# Mutating an antibody Fv against a bacterial (2Fe-2S)-binding protein

A loop tryptophan, followed closely by a leucine and a histidine, is the most distinctive residue of this site on a bacterial (2Fe-2S)-binding protein. The binder is an antibody Fv with VH and VL chains, each numbered sequentially. Every effect reported here rests on a computed assessment of a predicted structure, and nothing is measured.

Target sequence: MTFQRACSLAEVPTDEALGVNIGAYGVAVARDGDEVFAIQDLCSHAAVALSEGEVADCTVECWLHGSRFDLRTGKPTGLPATEPVATFPVEVRDTPDGPDVYVDTTTTLNGVTPS

Starting design: VH: EVQLVQSGPELKKPGASVKVSCKASGYTPISYQMNWVRQAPGQGLEWMGWIIIHNGEPTYADDFKGRFVFSLDTSVSTAYLQISSLKAEDTAVYYCERLSKESNWGQGTLVTVSS VL: DIQVTQSPSSLSASVGDRVTITCITSTDIMGMLNWYQQKPGKVPKLLISGARRLRPGVPSRFSGSGSGTDFTLTISSLQPEDVATYYCLQNYQAPTTFGQGTKVEIK

Co-folded model of the target and the binder:
């Protein structure tokens, strides 16, 4: 019960992620078709924002070193990154002005401690 | 849109101290790391280290452990480089650089150490 | 520390020439190499990250290649505005290290 509003769904691009701050954490909000994901914005390998990277095929790319992270699991799909990023529960809630994205940063879907 | 504005040039005597500031101005997007780079006159770039913005943890290259201190004041969006016990060989331009896709560099601060 | 050796230290070429600059590291850096451009009197600018990823706004005549310990920056057709010193940087392991630079001039 610790979901917080991250953004409107309309604000989330289809080929990039949207970076937002929720509590103590940066969160990258991304979509792949009808699915919406929230992952740790801080790359596990370097102190850069994953929200600055390209989103494609249910992954986001770290712009600095080119590793991609699976949006469902937070796992890197190849080198040079070797460590996963935290994945967070997401809810899409209807409002009179359209759907909004809510994220719970107090729990993780993949058991990775957020950073 | 974001600019890193550094403090002005400094003329110092050997043994003195200097504190260089690097302030983010304009719209400040999410950022996790601020780098410091030195360039002595007519010489190449020299990586000094960085400070992690969200937790204030500095990392120094070996040649910069001791007399060089990185710090933050997040209330004014400013990073600092302090150099103590100045030596003539510390004469250089000092840059801050926000680690981001757009590659934001401060304009540089010339520190001249002369007796 | 990972040593980064850049070559040549300087070069002079004509407008339109293909220019290559090499960067050799003392150990495999897993493609974590950046290229920076510093024009005379200007602040450095990141051109390429991850050995081959061209940054936004960088002209397509710039490209990066290589893997393991051997990396190359190529300017396919040198232009007058490309006069600069070029630096590689390994970003695999702290401390991050620059190559010594390559000064590019027009004949």
């Amino acid at each position: 019960m610790t979901f917080q509003r991250a953004c409107s769904l309309a604000e989330v691009p289809t080929d990039e992620a949207l970076g937002v701050n929720i509590g103590a954490y940066g969160v990258a909000v991304a979509r792949d078709g009808d699915e919406v994901f929230a992952i740790q914005d801080l790359c596990s390998h370097a102190a850069v924002a994953l929200s600055e990277g390209e989103v494609a095929d249910c992954t986001v790319e770290c712009w600095l070193h080119g590793s991609r992270f699976d949006l469902r699991t937070g796992k890197p799909t190849g080198l040079p990154a070797t460590e996963p990023v935290a994945t967070f529960p997401v809810e899409v809630r209807d409002t009179p002005d359209g759907p909004d994205v809510y994220v719970d940063t107090t729990t993780t879907l993949n058991g990775v401690t957020p950073s | 849109e974001v600019q890193l504005v550094q403090s002005g040039p400094e003329l110092k005597k050997p043994g003195a101290s200097v504190k260089v500031s690097c302030k983010a101005s304009g719209y400040t997007p999410i950022s996790y790391q601020m780098n410091w780079v030195r360039q002595a006159p007519g010489q190449g770039l020299e990586w000094m280290g960085w400070i992690i913005i969200h937790n204030g943890e500095p990392t120094y290259a070996d040649d910069f452990k001791g007399r060089f201190v990185f710090s933050l004041d997040t209330s004014v969006s400013t990073a600092y480089l302090q150099i103590s016990s100045l030596k003539a060989e510390d004469t250089a331009v000092y840059y801050c650089e926000r680690l981001s896709k757009e590659s934001n560099w401060g304009q540089g601060t010339l520190v001249t150490v002369s007796s | 520390d990972i040593q980064v050796t850049q070559s040549p230290s300087s070069l002079s070429a004509s407008v339109g020439d293909r220019v290559t600059i090499t960067c050799i590291t003392s150990t495999d850096i897993m493609g974590m190499l950046n290229w920076y451009q510093q024009k005379p009197g200007k602040v450095p600018k990141l051109l390429i990250s991850g050995a081959r990823r061209l940054r936004p706004g960088v002209p397509s005549r710039f490209s990066g290649s290589g893997s393991g310990t051997d990396f190359t920056l190529t300017i396919s057709s040198l232009q007058p505005e490309d006069v600069a010193t070029y630096y590689c940087l390994q970003n695999y392991q702290a401390p991050t290290t620059f190559g010594q630079g390559t000064k590019v001039e027009i004949k």

In the starting model, VL framework and CDR-L2 residues join VH CDR-H3 around target W63 and L64, while VH CDR-H1 covers a patch containing target D41, L42 and A47 to A49. Each step is compared with the parent sequence, meaning the best design up to that point.

## 1. VH Y32V, VH K101R and VL G50L

Together, VH Y32V, VH K101R and VL G50L are predicted to be deleterious. In CDR-H1, VH Y32 hydrogen bonds to target D41 and lies against D41, L42, A47, V48 and A49; the shorter valine reaches only V48 and A49. In CDR-H3, VH R101 gains a salt bridge to target E16 but leaves W63. In CDR-L2, VL L50 contacts target L64 and H65 without glycine's backbone hydrogen bond to L64. The losses apparently outweigh the gains, and the parent sequence stays.

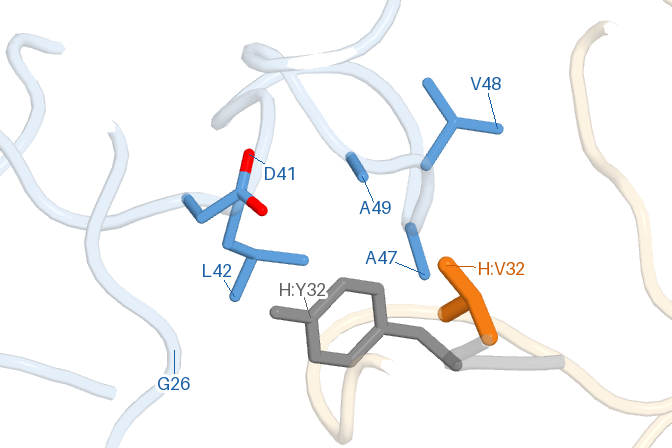
VH Y32V near target D41, L42, V48 and A49, with the old side chain gray, the new one orange and target residues blue. Only one of the repeated predictions is pictured each time, with dashes for its possible hydrogen bonds; the text follows the consensus of the predictions, so the two can differ.

## 2. VH I30S and VH Y32F

The CDR-H1 pair VH I30S and VH Y32F is predicted to be deleterious. VH I30 rests on target G19, V20 and N21, whereas serine only grazes N21 and D41. Phenylalanine lacks the hydroxyl that lets VH Y32 bond to target D41, and merely brushes L42. The Fv shifts and finds other polar contacts, which do not seem to compensate.

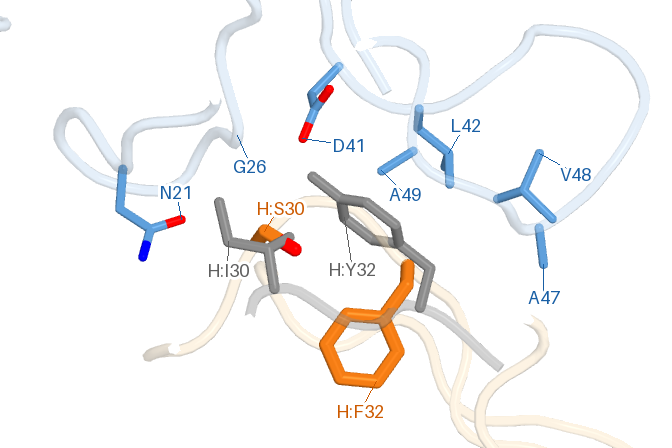
VH I30S and Y32F with target N21, D41, L42 and A47 to A49.

## 3. VH Y32L, VH Q33L and VL M32S

Combining VH Y32L, VH Q33L and VL M32S is predicted to be strongly deleterious, and no reliable binding mode emerges. In the parent sequence, VH Q33 contacts target A47, and VL M32 in CDR-L1 lies against target H45, H65 and P80. Removing the tyrosine ring and shortening the methionine may weaken both sides of the interface at once.

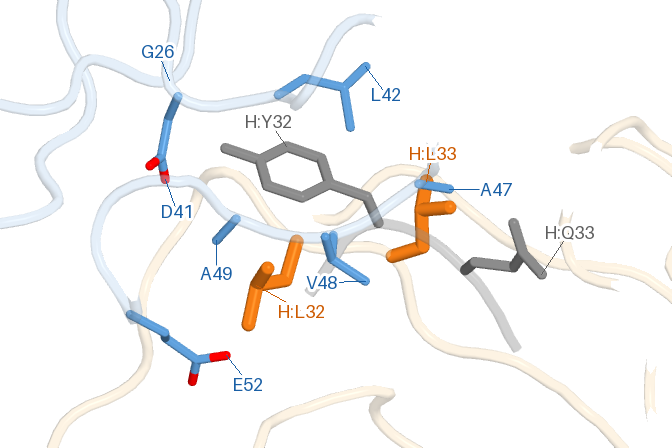
VH Y32L and Q33L near target D41, L42 and A47.

## 4. VH I30V, VL G50S and VL R53F

VH I30V with VL G50S and VL R53F is predicted to be deleterious. VH V30 loses isoleucine's hold on target G19 and V20. VL S50 still hydrogen bonds to the target L64 backbone, but VL F53 in CDR-L2 cannot replace arginine's salt bridge to target E61. The unchanged VH Y32 also loses contact with target L42, A47 and V48, so the disturbance extends beyond the mutated positions.

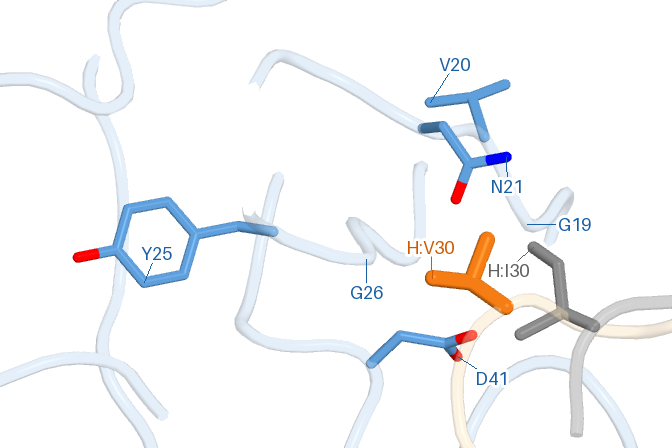
VH I30V beside target G19, V20, N21 and D41.

## 5. VH L99G and VL S49D

The pairing of VH L99G and VL S49D is predicted to be strongly deleterious, leaving the placement of the Fv uncertain. VH L99 in CDR-H3 normally contacts target V48 and W63, and glycine has no side chain to fill that space. The framework residue VL S49 hydrogen bonds to the target W63 backbone and touches L64. A charged aspartate is plausibly a poor partner for that backbone and its nonpolar surroundings.

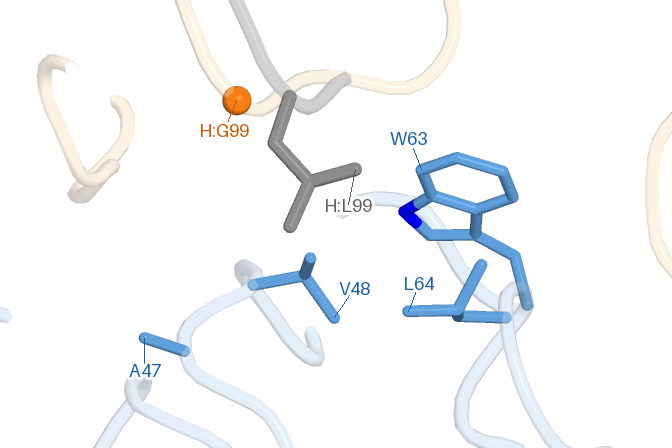
VH L99G with target A47, V48, W63 and L64.

## 6. VH Q33L, VL R53L and VL R55I

For VH Q33L, VL R53L and VL R55I, the joint effect is predicted to be deleterious. VH L33 keeps the contact with target A47. VL L53 gives up the salt bridge to target E61, and VL I55 loses both arginine's contact with target W63 and its hydrogen bond to that residue's backbone. These CDR-L2 arginines offer reach and hydrogen bond donors that aliphatic side chains lack, a likely reason for the result.

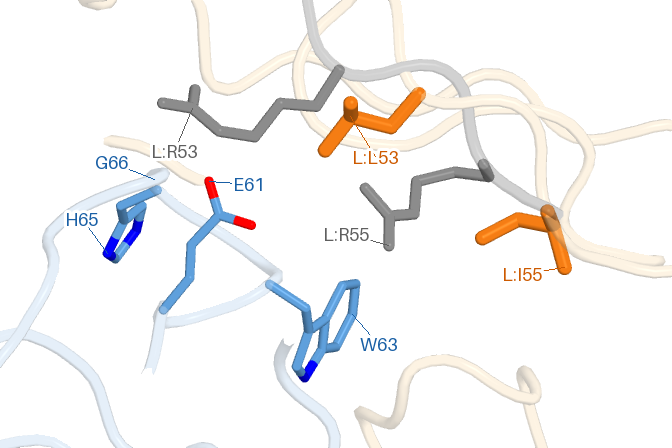
VL R53L and R55I near target E61, W63, H65 and G66.

## 7. VH Y32S, VL G50E and VL R53M

Introducing VH Y32S, VL G50E and VL R53M is predicted to be strongly deleterious, and the complex cannot be modelled with confidence. Serine keeps a hydroxyl at VH 32 but has neither tyrosine's reach nor its ring. The VL mutations add an acid beside the target L64 backbone and remove the positive partner of target E61. Any of these could contribute.

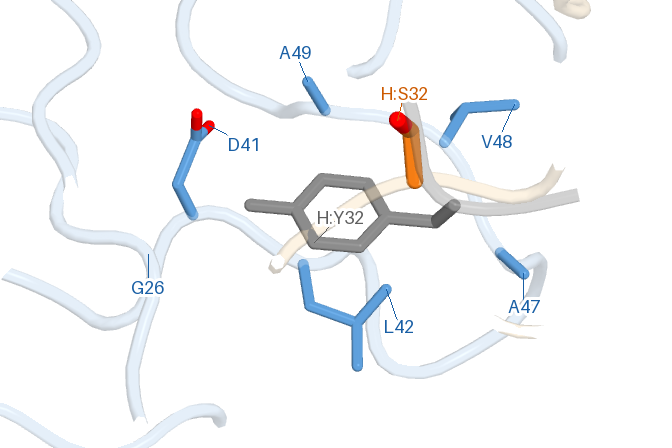
VH Y32S with target D41, L42 and A47 to A49.

## 8. VH S100T, VL S49G and VL R53Q

The set VH S100T, VL S49G and VL R53Q is predicted to be strongly deleterious, with no dependable orientation for the Fv. VH S100 in CDR-H3 only skims target E52 and W63 in the parent sequence. The clearer chemical losses are in VL, where glycine removes the hydroxyl that bonds to the target W63 backbone and glutamine removes the charge facing target E61.

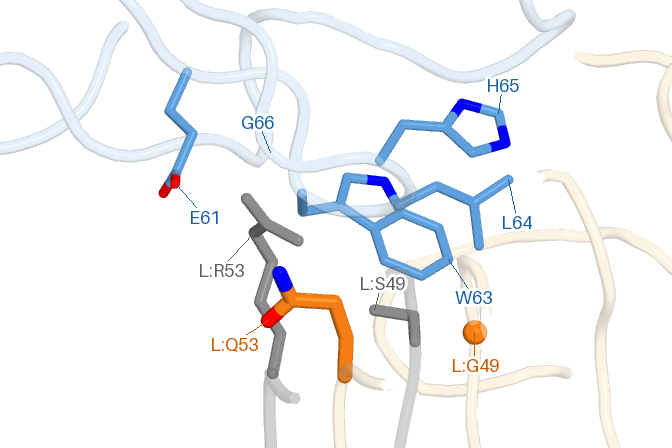
VL R53Q and S49G near target E61, W63 and L64.

## 9. VH Y32W, VH L99R and VH S100K

Taken together, VH Y32W, VH L99R and VH S100K are predicted to be strongly deleterious. No trustworthy structure of the complex results, so any explanation is tentative. All three side chains grow: tryptophan may not fit tyrosine's place beside target D41, and arginine and lysine bring positive charge close to the nonpolar target V48 and W63.

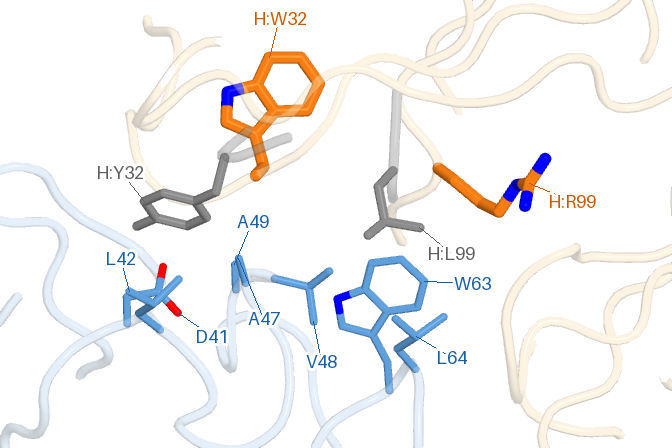
VH Y32W and L99R with target D41, L42, V48 and W63.

## 10. VH I52L and VL G31N

The combination of VH I52L and VL G31N is predicted to be beneficial. In CDR-H2, VH L52 grazes target A47 much as isoleucine does. In CDR-L1, VL N31 comes lightly against target H65, where glycine has no stable contact. Other residues gain more: VH K101 forms a salt bridge with target E16, VL M30 meets target P80, and VL R53 bonds to the target W63 backbone. The benefit may therefore be indirect. Both mutations enter the parent sequence.

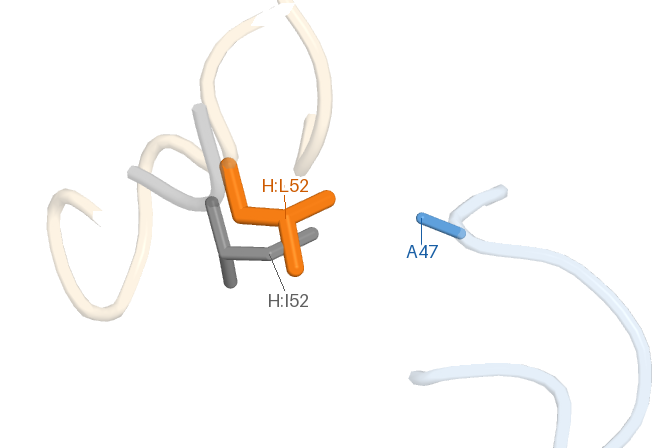
VH I52L beside target A47.

## 11. VH S100A and VL M32E

VH S100A together with VL M32E is predicted to be neutral. Alanine, like serine, sits at the fringe of target E52 and W63. VL E32 keeps methionine's contacts with target H45 and H65 and adds a hydrogen bond to H45, but no longer reaches P80. VL N91 also loses its packing against target H65. Polar gain and packing loss may cancel, and the parent sequence is unchanged.

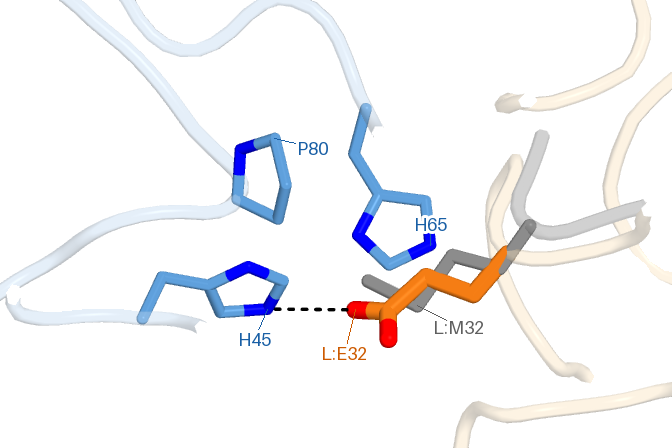
VL M32E with target H45, H65 and P80.

## 12. VH I30L, VH S100V and VL G50Y

In combination, VH I30L, VH S100V and VL G50Y are predicted to be strongly deleterious, and the Fv has no well-defined position. Leucine alters the side-chain shape presented to target G19 and V20, and valine adds branching near target E52 and W63. Tyrosine puts a large ring where VL G50 bonds backbone to backbone with target L64, making crowding a plausible cause.

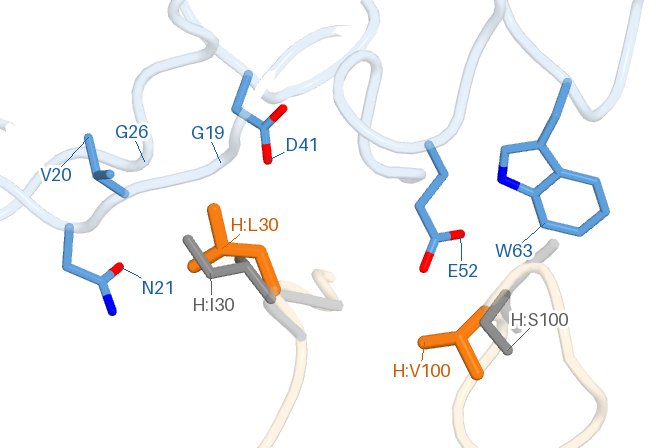
VH I30L and S100V with target G19, V20, E52 and W63.

## 13. VH L52F and VL S49I

Making VH L52F and VL S49I is predicted to be deleterious. VH F52 sits more firmly on target A47 than leucine does. VL I49 contacts target W63 but cannot make serine's hydrogen bonds to the W63 and L64 backbone. The bond from VL G50 to target L64 and the contact of VL L46 with target W63 also disappear, suggesting that this framework position needs a small polar residue.

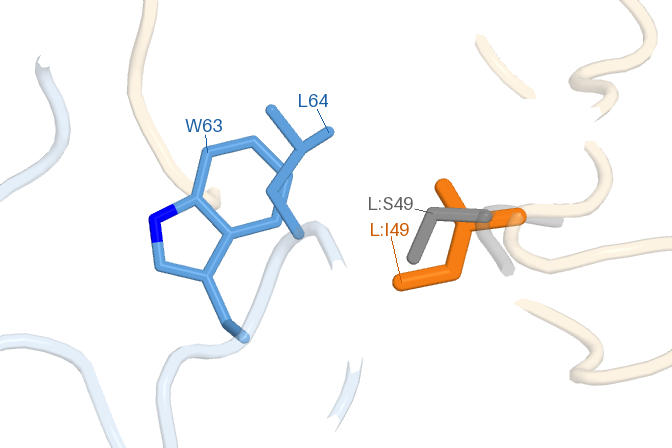
VL S49I beside target W63 and L64.

## 14. VH Y32H, VL N31Y and VL M32L

VH Y32H, VL N31Y and VL M32L are jointly predicted to be strongly deleterious. The VL side looks sound: Y31 contacts target H65 and P80 and bonds to the L79 backbone, while L32 preserves methionine's contacts. VH H32, however, loses the hydrogen bond to target D41 and only brushes A47, A49 and E52. VH I30 leaves target G19 and V20, and VH L99 leaves W63. The histidine is the likeliest cause, although it is not tested alone.

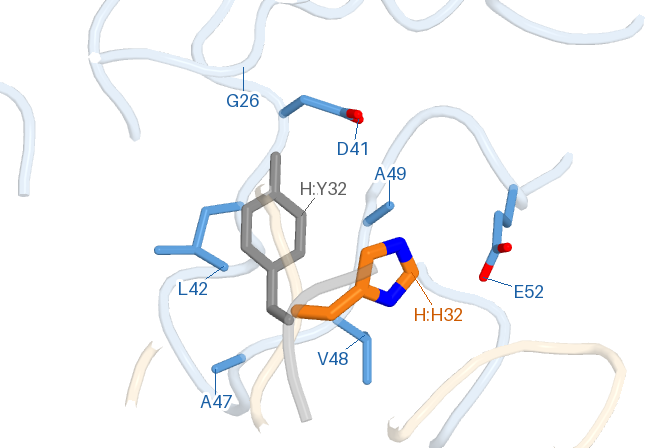
VH Y32H with target D41, A47, A49 and E52.

## 15. VH S31F, VH S100A and VL N91D

With VH S31F, VH S100A and VL N91D, the change is predicted to be beneficial. VH 31 in CDR-H1 has no lasting target contact as either residue, and VH A100 stays marginal to target E52 and W63. In CDR-L3, VL D91 keeps asparagine's hydrogen bond and packing with target H65. A carboxylate may accept that bond more strongly, but the contacts do not establish the source of the gain. All three mutations are carried forward.

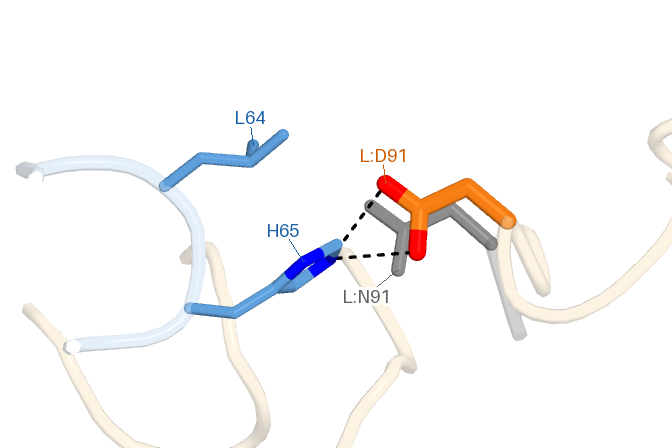
VL N91D near target L64 and H65.

## 16. VH E102N, VL R52D and VL A94T

The trio of VH E102N, VL R52D and VL A94T is predicted to be beneficial. These positions, in CDR-H3, CDR-L2 and CDR-L3 respectively, make no persistent target contact before or after. Altered loop conformation or charge distribution is possible, but the contacts leave the result unexplained. This design becomes the parent sequence.

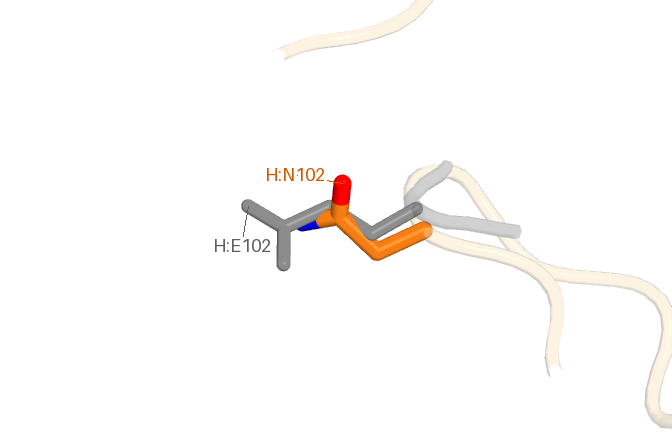
VH E102N, with no target residue near enough to be drawn.

## 17. VH Q33V, VH L99N and VL N34S

Applying VH Q33V, VH L99N and VL N34S is predicted to be deleterious. VH V33 retains contact with target A47, and VL S34 in CDR-L1 still grazes target L64, though no longer H65. VH N99 keeps target V48 and bonds to the A47 backbone, but loses leucine's contact with W63. VH Y32 also loses target A47 and V48. The new hydrogen bond seems a poor exchange for this nonpolar packing.

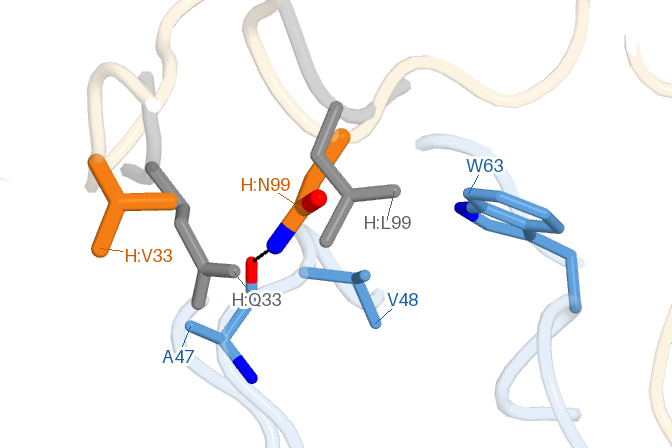
VH L99N and Q33V with target A47, V48 and W63.

## 18. VH A100I and VL D91E

The two mutations VH A100I and VL D91E are predicted to be deleterious. VH I100 remains at the edge of target E52 and W63, and VL E91 keeps the hydrogen bond and packing with target H65. The contacts thus offer no explanation, although larger side chains might strain the same arrangement. The parent sequence is kept.

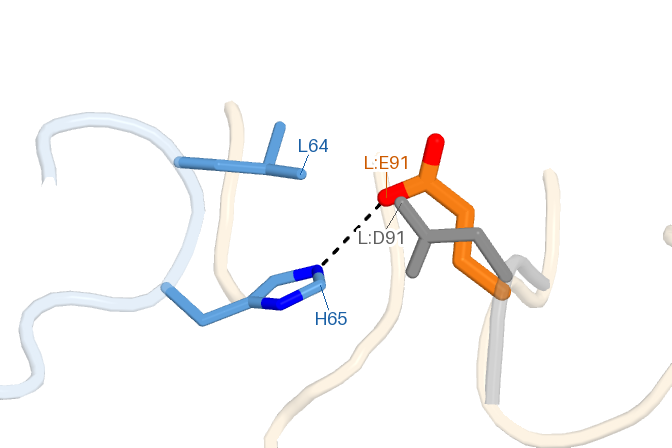
VL D91E near target L64 and H65.

## The resulting design and what the target favors

The best design is that of step 16, which ranks far above the start and has a confidently predicted interface. It carries VH S31F, I52L, S100A and E102N, and VL G31N, R52D, N91D and A94T.

Final design: VH: EVQLVQSGPELKKPGASVKVSCKASGYTPIFYQMNWVRQAPGQGLEWMGWILIHNGEPTYADDFKGRFVFSLDTSVSTAYLQISSLKAEDTAVYYCERLAKNSNWGQGTLVTVSS VL: DIQVTQSPSSLSASVGDRVTITCITSTDIMNMLNWYQQKPGKVPKLLISGADRLRPGVPSRFSGSGSGTDFTLTISSLQPEDVATYYCLQDYQTPTTFGQGTKVEIK

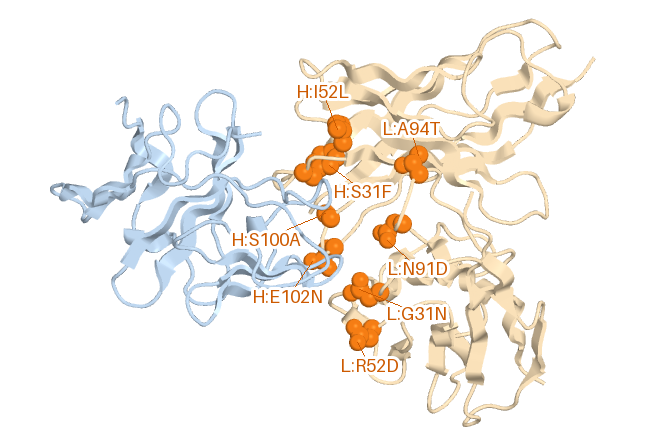
The whole final complex, with the target pale blue, the binder pale orange and side chains that differ from the start as orange spheres.

Because mutations are always combined, preferences at single positions are inferences. Around target W63 and L64, the predictions favor nonpolar contact from VH L99 and VL L46, together with hydrogen bonds to the target backbone from the small VL S49 and G50 and the long VL R55. Target E61 suits a positive partner, VL R53, and VH K101 contacts target E52 and W63.

On the patch around target D41, the predictions favor tyrosine at VH 32, whose hydroxyl and ring provide both a hydrogen bond and broad packing. Every design replacing it fares worse, as does every design replacing VH I30 on target G19 to N21. Near target H65, the favored design uses the short polar side chains of VL N31 and D91, with VL M32 extending to target H45 and P80.

The predictions argue against bulk at VL 49 and 50, loss of the arginines at VL 53 and 55, glycine or polar residues at VH 99, and anything larger than serine or alanine at VH 100. The gains come from designs that leave the central contacts intact and make modest changes around them.